# Mutating a two-helix minibinder against a SnoaL-like protein

The binder covers a stretch of β-sheet on its target, a SnoaL-like domain-containing protein. This surface is largely hydrophobic, with charged and polar groups along its margins.

Target sequence: MTERTSAHEQVAGWVERYQAAWTSNRPEDIRALFTPEARYETRPGDPSPWLGHDGIVEGWLEARDEPADWTFTWELLGADGDTAFVQGVTTYLGDRPTYDNLWVIRFDGEGRASSFTEWFMERT

Starting binder, 65 residues: RTAVEALTEIKEEIERGLNRAIARAARDRRRAGGSGADRARDRERIEEYREFIEWVEMLIAELQQ

Predicted starting complex, target first:
């Protein structure tokens, strides 16, 4: 039986599924990443976070990237309890900027995020 | 390395970015014919850096409790 899942394995699985949803933009794929009552902040202290499955799907689809327009590389910086800190780099096709990312993900114990906050900034 | 160490390194990198943004804002204020849009963008960028630094400081503090 498989009873051990390291923080690295949990984050890797979640980030892989995030990238799959980022590619597909299917509502069911997006919902599967989050708890039904999750909070998605698109920046720290977001005054208008996406709340719950409906809010997150709506916000995600409004902001969505086209498939195959981007690549994402990442590194787990560390974890504390249910919270993981991920550093990432998003690169887009063409002349679009590269972005540095910091993701803070709080997990629910079943591999879904109950809270997700991202910060991204254009790399110069 | 630990999460605190990693976040500290990221904070230091962003602090260097803030210093560059402040320098750009000073240059834009000195430039003849500079636009209000440029100055507004400069202020927003500086504020974004400061907000991020504060957030990272809170994360570090939480990890150290």
């Amino acid at each position: 039986m498989t009873e051990r899942t390291s923080a690295h394995e949990q984050v890797a699985g979640w980030v892989e599924r995030y990238q799959a949803a980022w590619t597909s933009n299917r509502p069911e794929d997006i919902r599967a990443l989050f708890t039904p009552e999750a909070r998605y902040e698109t920046r720290p202290g977001d005054p208008s976070p996406w709340l719950g499955h409906d809010g997150i799907v709506e916000g995600w689809l409004e902001a969505r990237d086209e498939p195959a327009d981007w690549t994402f590389t990442w590194e787990l910086l560390g974890a504390d309890g249910d919270t993981a800190f991920v550093q990432g780099v998003t690169t887009y096709l063409g002349d679009r900027p590269t972005y540095d990312n910091l993701w803070v993900i709080r997990f629910d114990g079943e591999g879904r995020a109950s809270s997700f906050t991202e910060w991204f900034m254009e790399r110069t | 390395r630990t999460a605190v160490e990693a976040l500290t390194e990221i904070k230091e990198e962003i602090e260097r970015g803030l210093n560059r943004a402040i320098a750009r804002a000073a240059r834009d204020r000195r430039r003849a014919g500079g636009s209000g849009a440029d100055r507004a963008r400069d202020r927003e960028r500086i504020e974004e850096y400061r907000e991020f630094i504060e957030w990272v400081e809170m994360l570090i503090a939480e990890l150290q409790q």

The binder's first helix lies along target residues L77, G78, F85 and Q87. Its second helix runs from target M121 across W119 and L102 to F85. All structures and binding effects described here are computed predictions, not laboratory measurements. Each variant is made from, and compared with, the working design, meaning the best design so far.

## F52R

Replacing F52 in the second helix with arginine gives a predicted loss. The phenylalanine rests against target L102 and W119, whereas the arginine variant cannot be placed reliably. A likely reason is the cost of bringing a charge onto a hydrophobic patch.

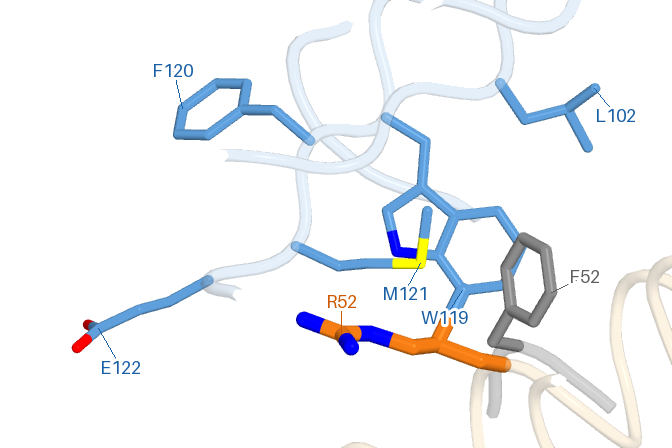
F52R, with the old side chain in gray, the new one in orange, and target residues including L102 and W119 in blue. Dashes in these pictures mark polar contacts in a single prediction; a bond that most other predictions lack is treated as absent in the text.

## R24K

With R24K in the first helix, predicted affinity is essentially unchanged. Neither side chain makes lasting contact with the target, and both are positive. The working design keeps R24.

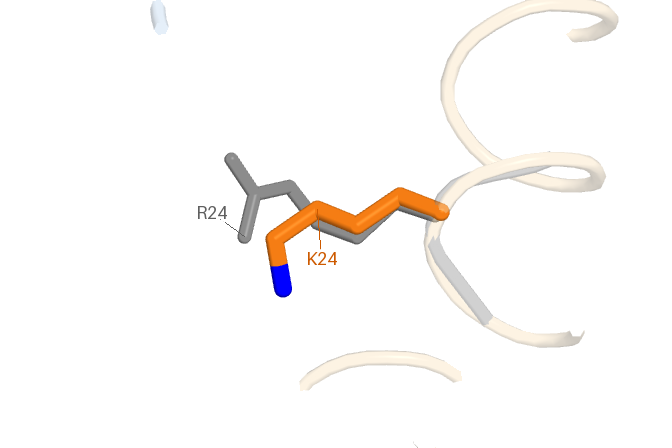
R24K, with the old binder overlaid on the new pose and no target residue near enough to draw.

## I14L and F52R

Pairing I14L with F52R makes the binder less likely to bind, by the model. I14, in the first helix, has no stable target contact to begin with, and the variant finds no dependable binding position. F52R alone does the same, so the leucine's effect cannot be read.

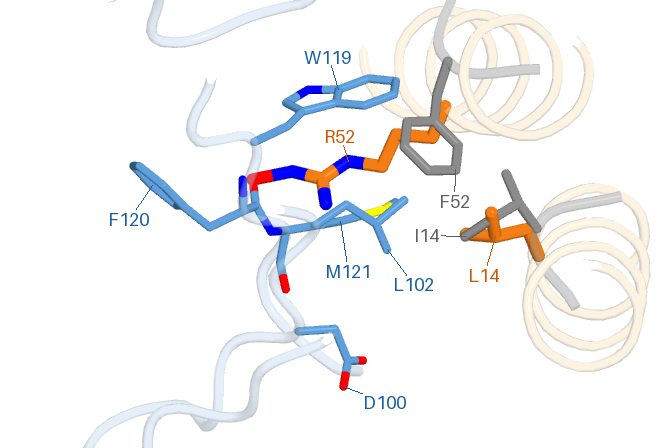
I14L and F52R, shown with target residues including L102, W119 and M121.

## I10V

I10V brings a large predicted gain. In the first helix, isoleucine touches target L77 and Q87; valine, one carbon smaller, keeps only L77. The shorter side chain may let the helix settle more comfortably on the sheet, though the contacts alone do not explain so large an effect. V10 enters the working design.

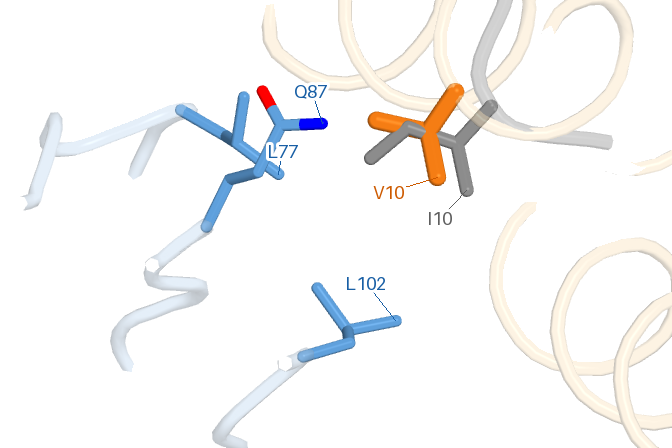
I10V beside target L77, Q87 and L102.

## A3L and A6R

When A3L and A6R are made together in the first helix, predicted affinity increases. A3 meets only target G78, while leucine reaches L77 and F85 as well. R6 retains alanine's contact with target L77, adding a salt bridge to E75 and hydrogen bonds to the backbone of L76 and L77, although it sits near the like charge of target R4.

Elsewhere, binder E48 gains contact with target W119, and binder Y49 hydrogen-bonds to target T124. Binder R1 gives up its salt bridge to target E75, and binder R45 loosens from target E122 and T124. Wider hydrophobic coverage and new polar bonds could both help, but neither mutation can be credited separately. Both are carried forward.

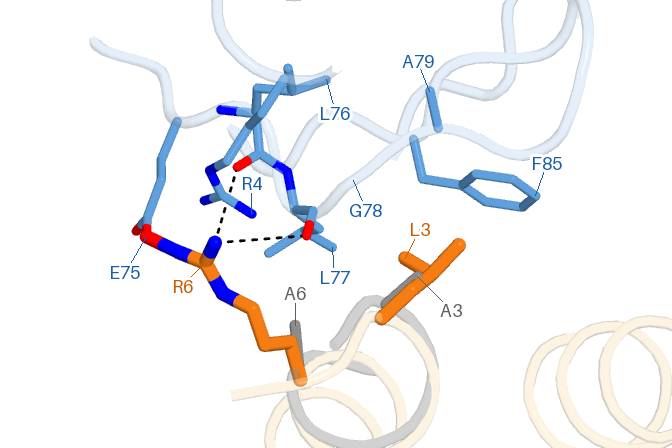
A3L and A6R with target residues including R4, E75, L77 and F85.

## R45F and I46V

The second-helix pair R45F and I46V yields neither a predicted gain nor a loss. R45 only grazes target M121 and T124, whereas phenylalanine lies against both and against E122. Position 46 has no steady partner either way. The extra contact at this edge appears to be worth little, and neither mutation is kept.

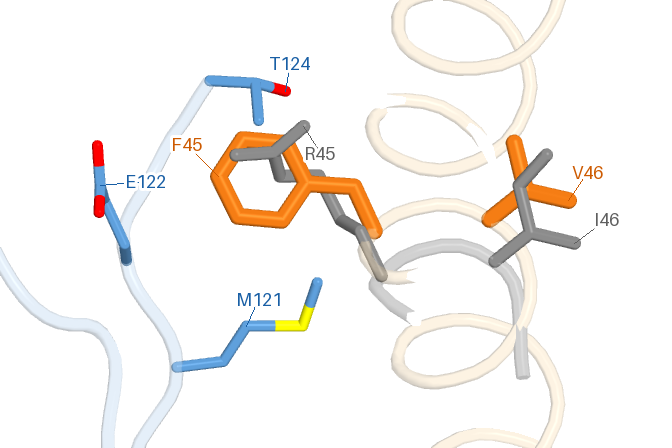
R45F and I46V near target M121, E122 and T124.

## G17P and F52R

Combining G17P with F52R decreases predicted affinity. Binder G17 brushes target T124, and proline loses even that. R52 stays against target W119 and meets M121 but leaves L102, while binder E48 and Y49 lose their links to target W119 and T124. Proline may also distort the first helix, because it lacks a backbone hydrogen-bond donor, but its share is unclear.

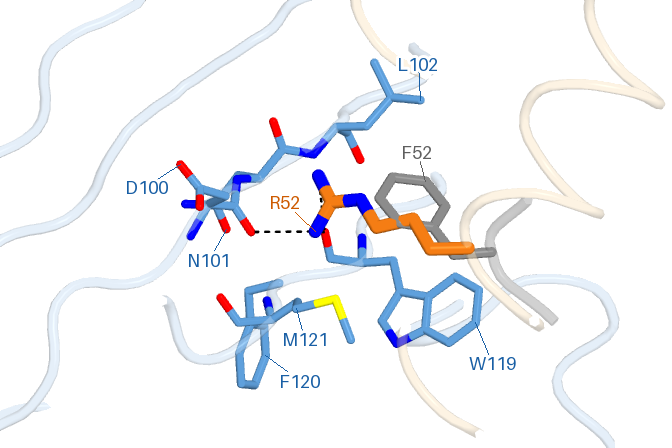
F52R in the double mutant, with target residues including L102, W119 and M121.

## F52R alongside L3, R6 and V10

Made alone in the current working design, F52R is a predicted loss. Arginine lies along target W119 and M121 and hydrogen-bonds to the backbone of F120. However, it abandons target L102, and binder E48 parts from target W119. The new hydrogen bond apparently cannot replace a ring covering the hydrophobic patch.

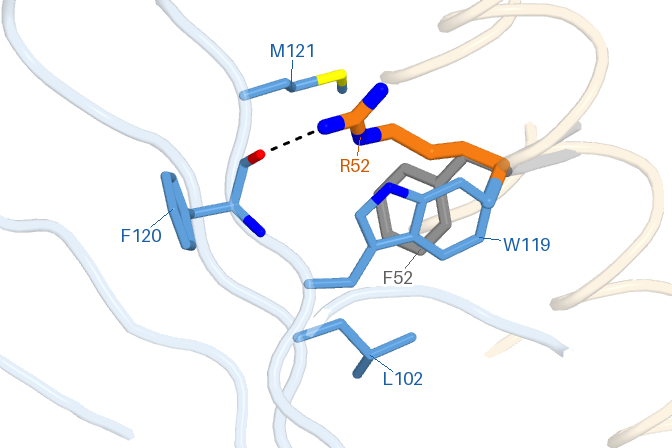
F52R among target L102, W119, F120 and M121.

## L3M and L59M

The variant carrying L3M and L59M is far less likely to bind, by the model. The two leucines approach target F85 from different helices, and L3 also covers target L77 and G78. With methionines, no trustworthy arrangement of the complex emerges. Their flexible, unbranched chains may fit this surface less well, though either mutation could be responsible.

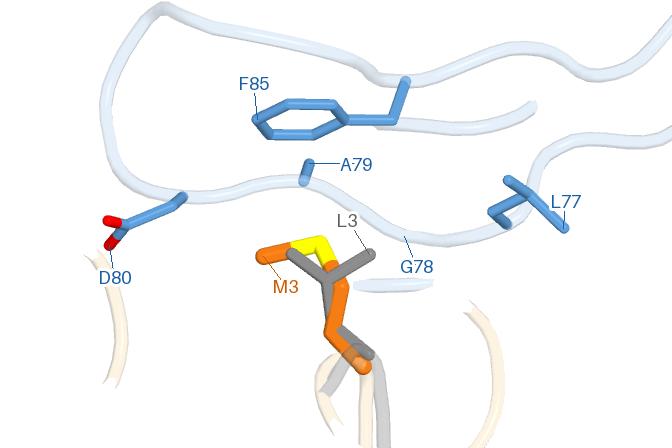
L3M with target residues including L77, G78 and F85.

## F52Y and L63F

F52Y with L63F produces a large predicted loss. Tyrosine keeps target L102 and W119, adds M121 and hydrogen-bonds to the L102 backbone. At the end of the second helix, F63 touches target D80 and F85 just as leucine does. Binder R6 loses its bond to target L76, and binder E48 its contact with target W119. The bulkier residues may shift the binder, but these modest contact changes do not account for the size of the loss.

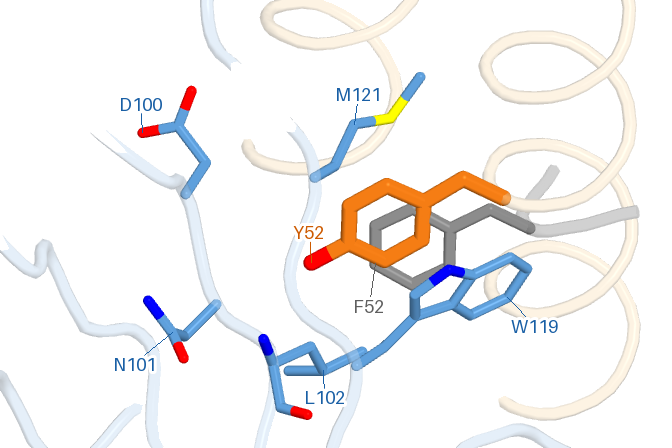
F52Y with target residues including L102, W119 and M121.

## Y49W and L63F

With Y49W and L63F, predicted affinity decreases sharply. Tryptophan preserves the contact with target M121 but not tyrosine's hydrogen bond to T124, and binder E48 again leaves target W119. F63 keeps leucine's partners. Its presence in two large losses makes L63F a suspect, although neither variant isolates it.

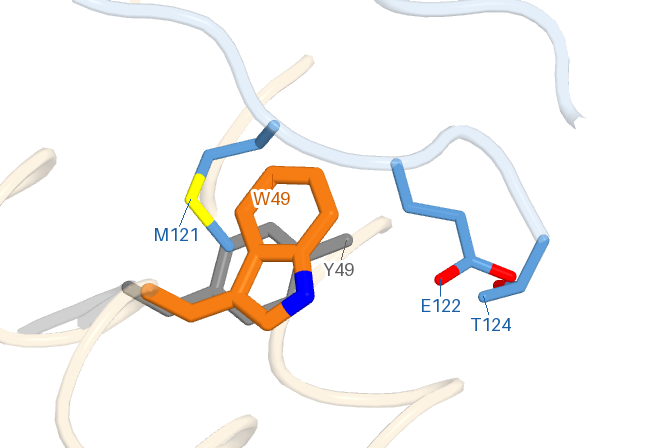
Y49W beside target M121, E122 and T124.

## R6T and F52M

Together, R6T and F52M give a predicted loss. Threonine still touches target L77 but makes neither the E75 salt bridge nor arginine's bonds to the target backbone. Methionine retains target L102 and W119, and binder L3 gains target A79. The missing polar bonds are a plausible cause, though removing the aromatic ring may also matter.

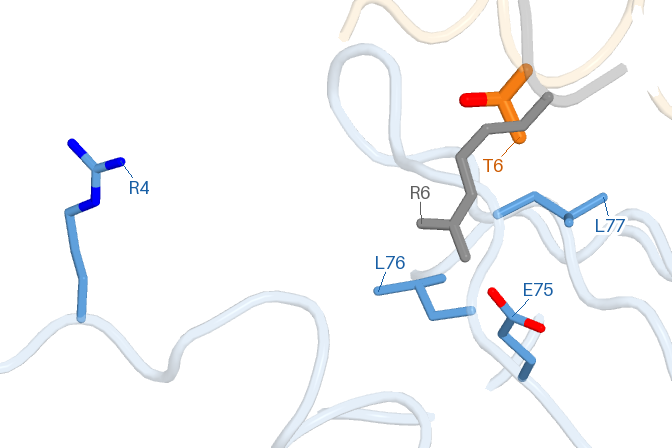
R6T with target R4, E75, L76 and L77.

## R45F

R45F alone leaves the binder about as likely to bind, by the model. The ring again settles on target M121, E122 and T124, and binder F52 picks up target M121. Added contact evidently need not raise predicted affinity, and R45 stays.

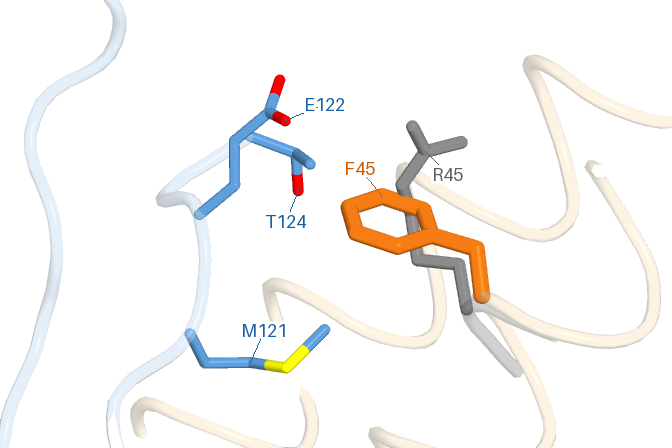
R45F next to target M121, E122 and T124.

## E13N and R45I

After E13N and R45I, predicted affinity holds roughly steady. In the first helix, asparagine drops E13's hydrogen bond to target Q87, while I45 merely skims target M121. Binder V10 loses target L77, and binder R41 gains a salt bridge to target E122. These changes may be minor or may cancel; neither mutation is adopted.

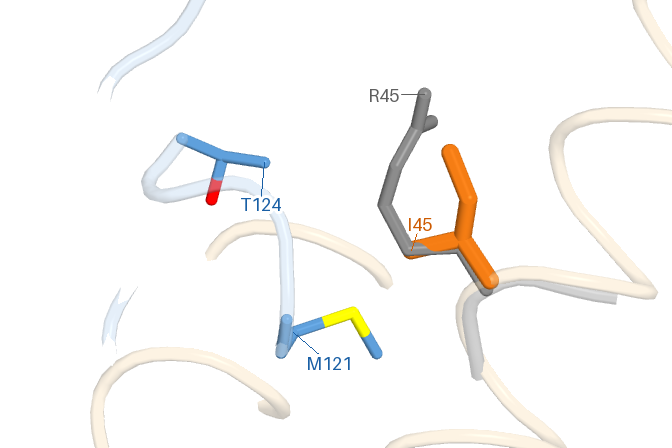
R45I near target M121 and T124.

## L3A and R6V

L3A with R6V causes a large predicted loss. In the working design, L3 covers target L77, G78 and F85, while R6 bonds to target E75 and the nearby backbone. Without them, the binder's position becomes uncertain. Alanine has less reach and valine's side chain cannot form polar bonds, so the first helix probably loses its anchor, though the two effects cannot be separated.

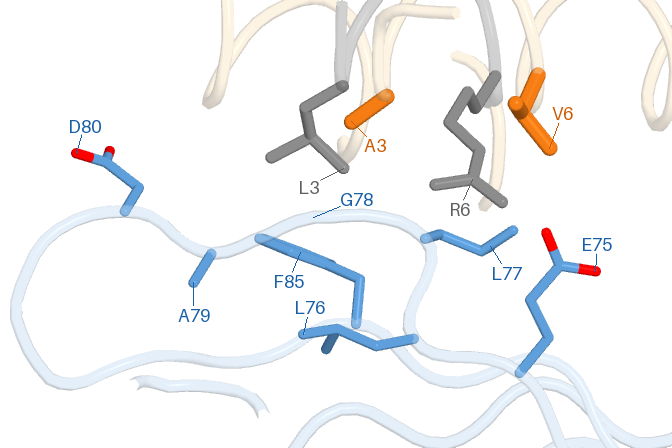
L3A and R6V with target residues including E75, L77, G78 and F85.

## E13I

E13I makes binding less likely, by the model. Isoleucine cannot hydrogen-bond to target Q87 and hardly reaches it. Binder I14 gains target W119, but binder V10, E48 and Y49 lose their links to target L77, W119 and T124, respectively. Because the variant with E13N gives up the Q87 bond without a net penalty, the wider rearrangement may be the better explanation.

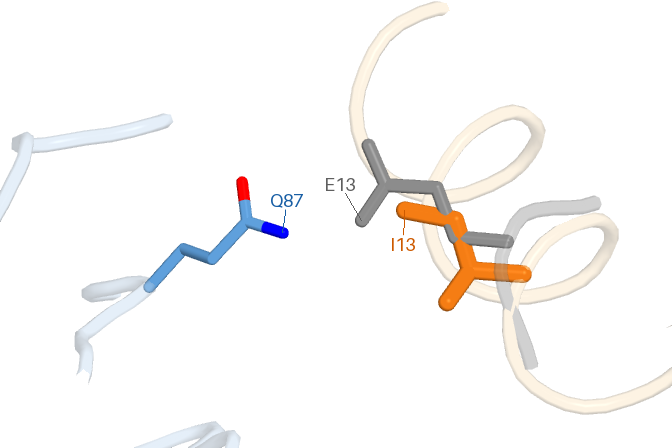
E13I beside target Q87.

## The final design: A3L, A6R and I10V

The best design overall carries A3L, A6R and I10V. Its interface is modelled with confidence, and its predicted gain over the start is large.

Final binder: RTLVERLTEVKEEIERGLNRAIARAARDRRRAGGSGADRARDRERIEEYREFIEWVEMLIAELQQ

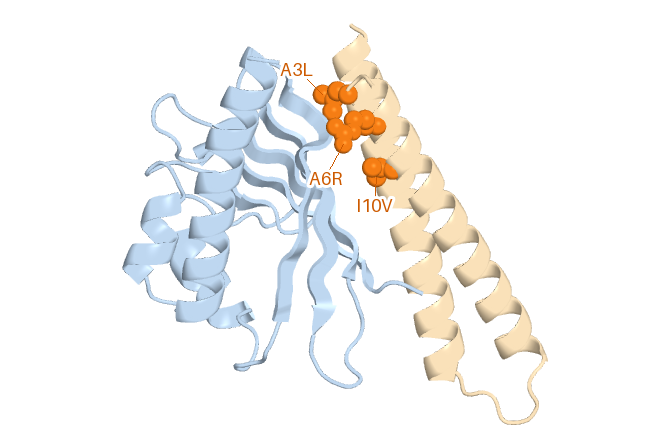
The final complex, with the target in pale blue, the binder in pale orange, and binder L3, R6 and V10 as orange spheres.

## What the target wants from a binder

On the first helix, the predictions favor leucine at position 3 over target L77 and F85, paired with arginine at 6 to reach target E75 and the adjacent backbone. At position 10 they prefer compact valine to isoleucine.

On the second helix, they favor phenylalanine at 52 against target L102 and W119, tyrosine at 49 by target M121 and T124, and leucines at 59 and 63 around target F85. Binder L7 and W55 also cover the sheet, binder E48 lies on target W119 and M121, and binder E51 pairs with target R43, but no variant tests these positions. Binder positions 24, 45 and 46 tolerate the changes tried.

The clearest thing to avoid is arginine at 52. On the weaker evidence of paired mutations, the predictions also disfavor bulkier residues at 49, 52 and 63, methionine at 3, 52 and 59, and short side chains at 3 and 6.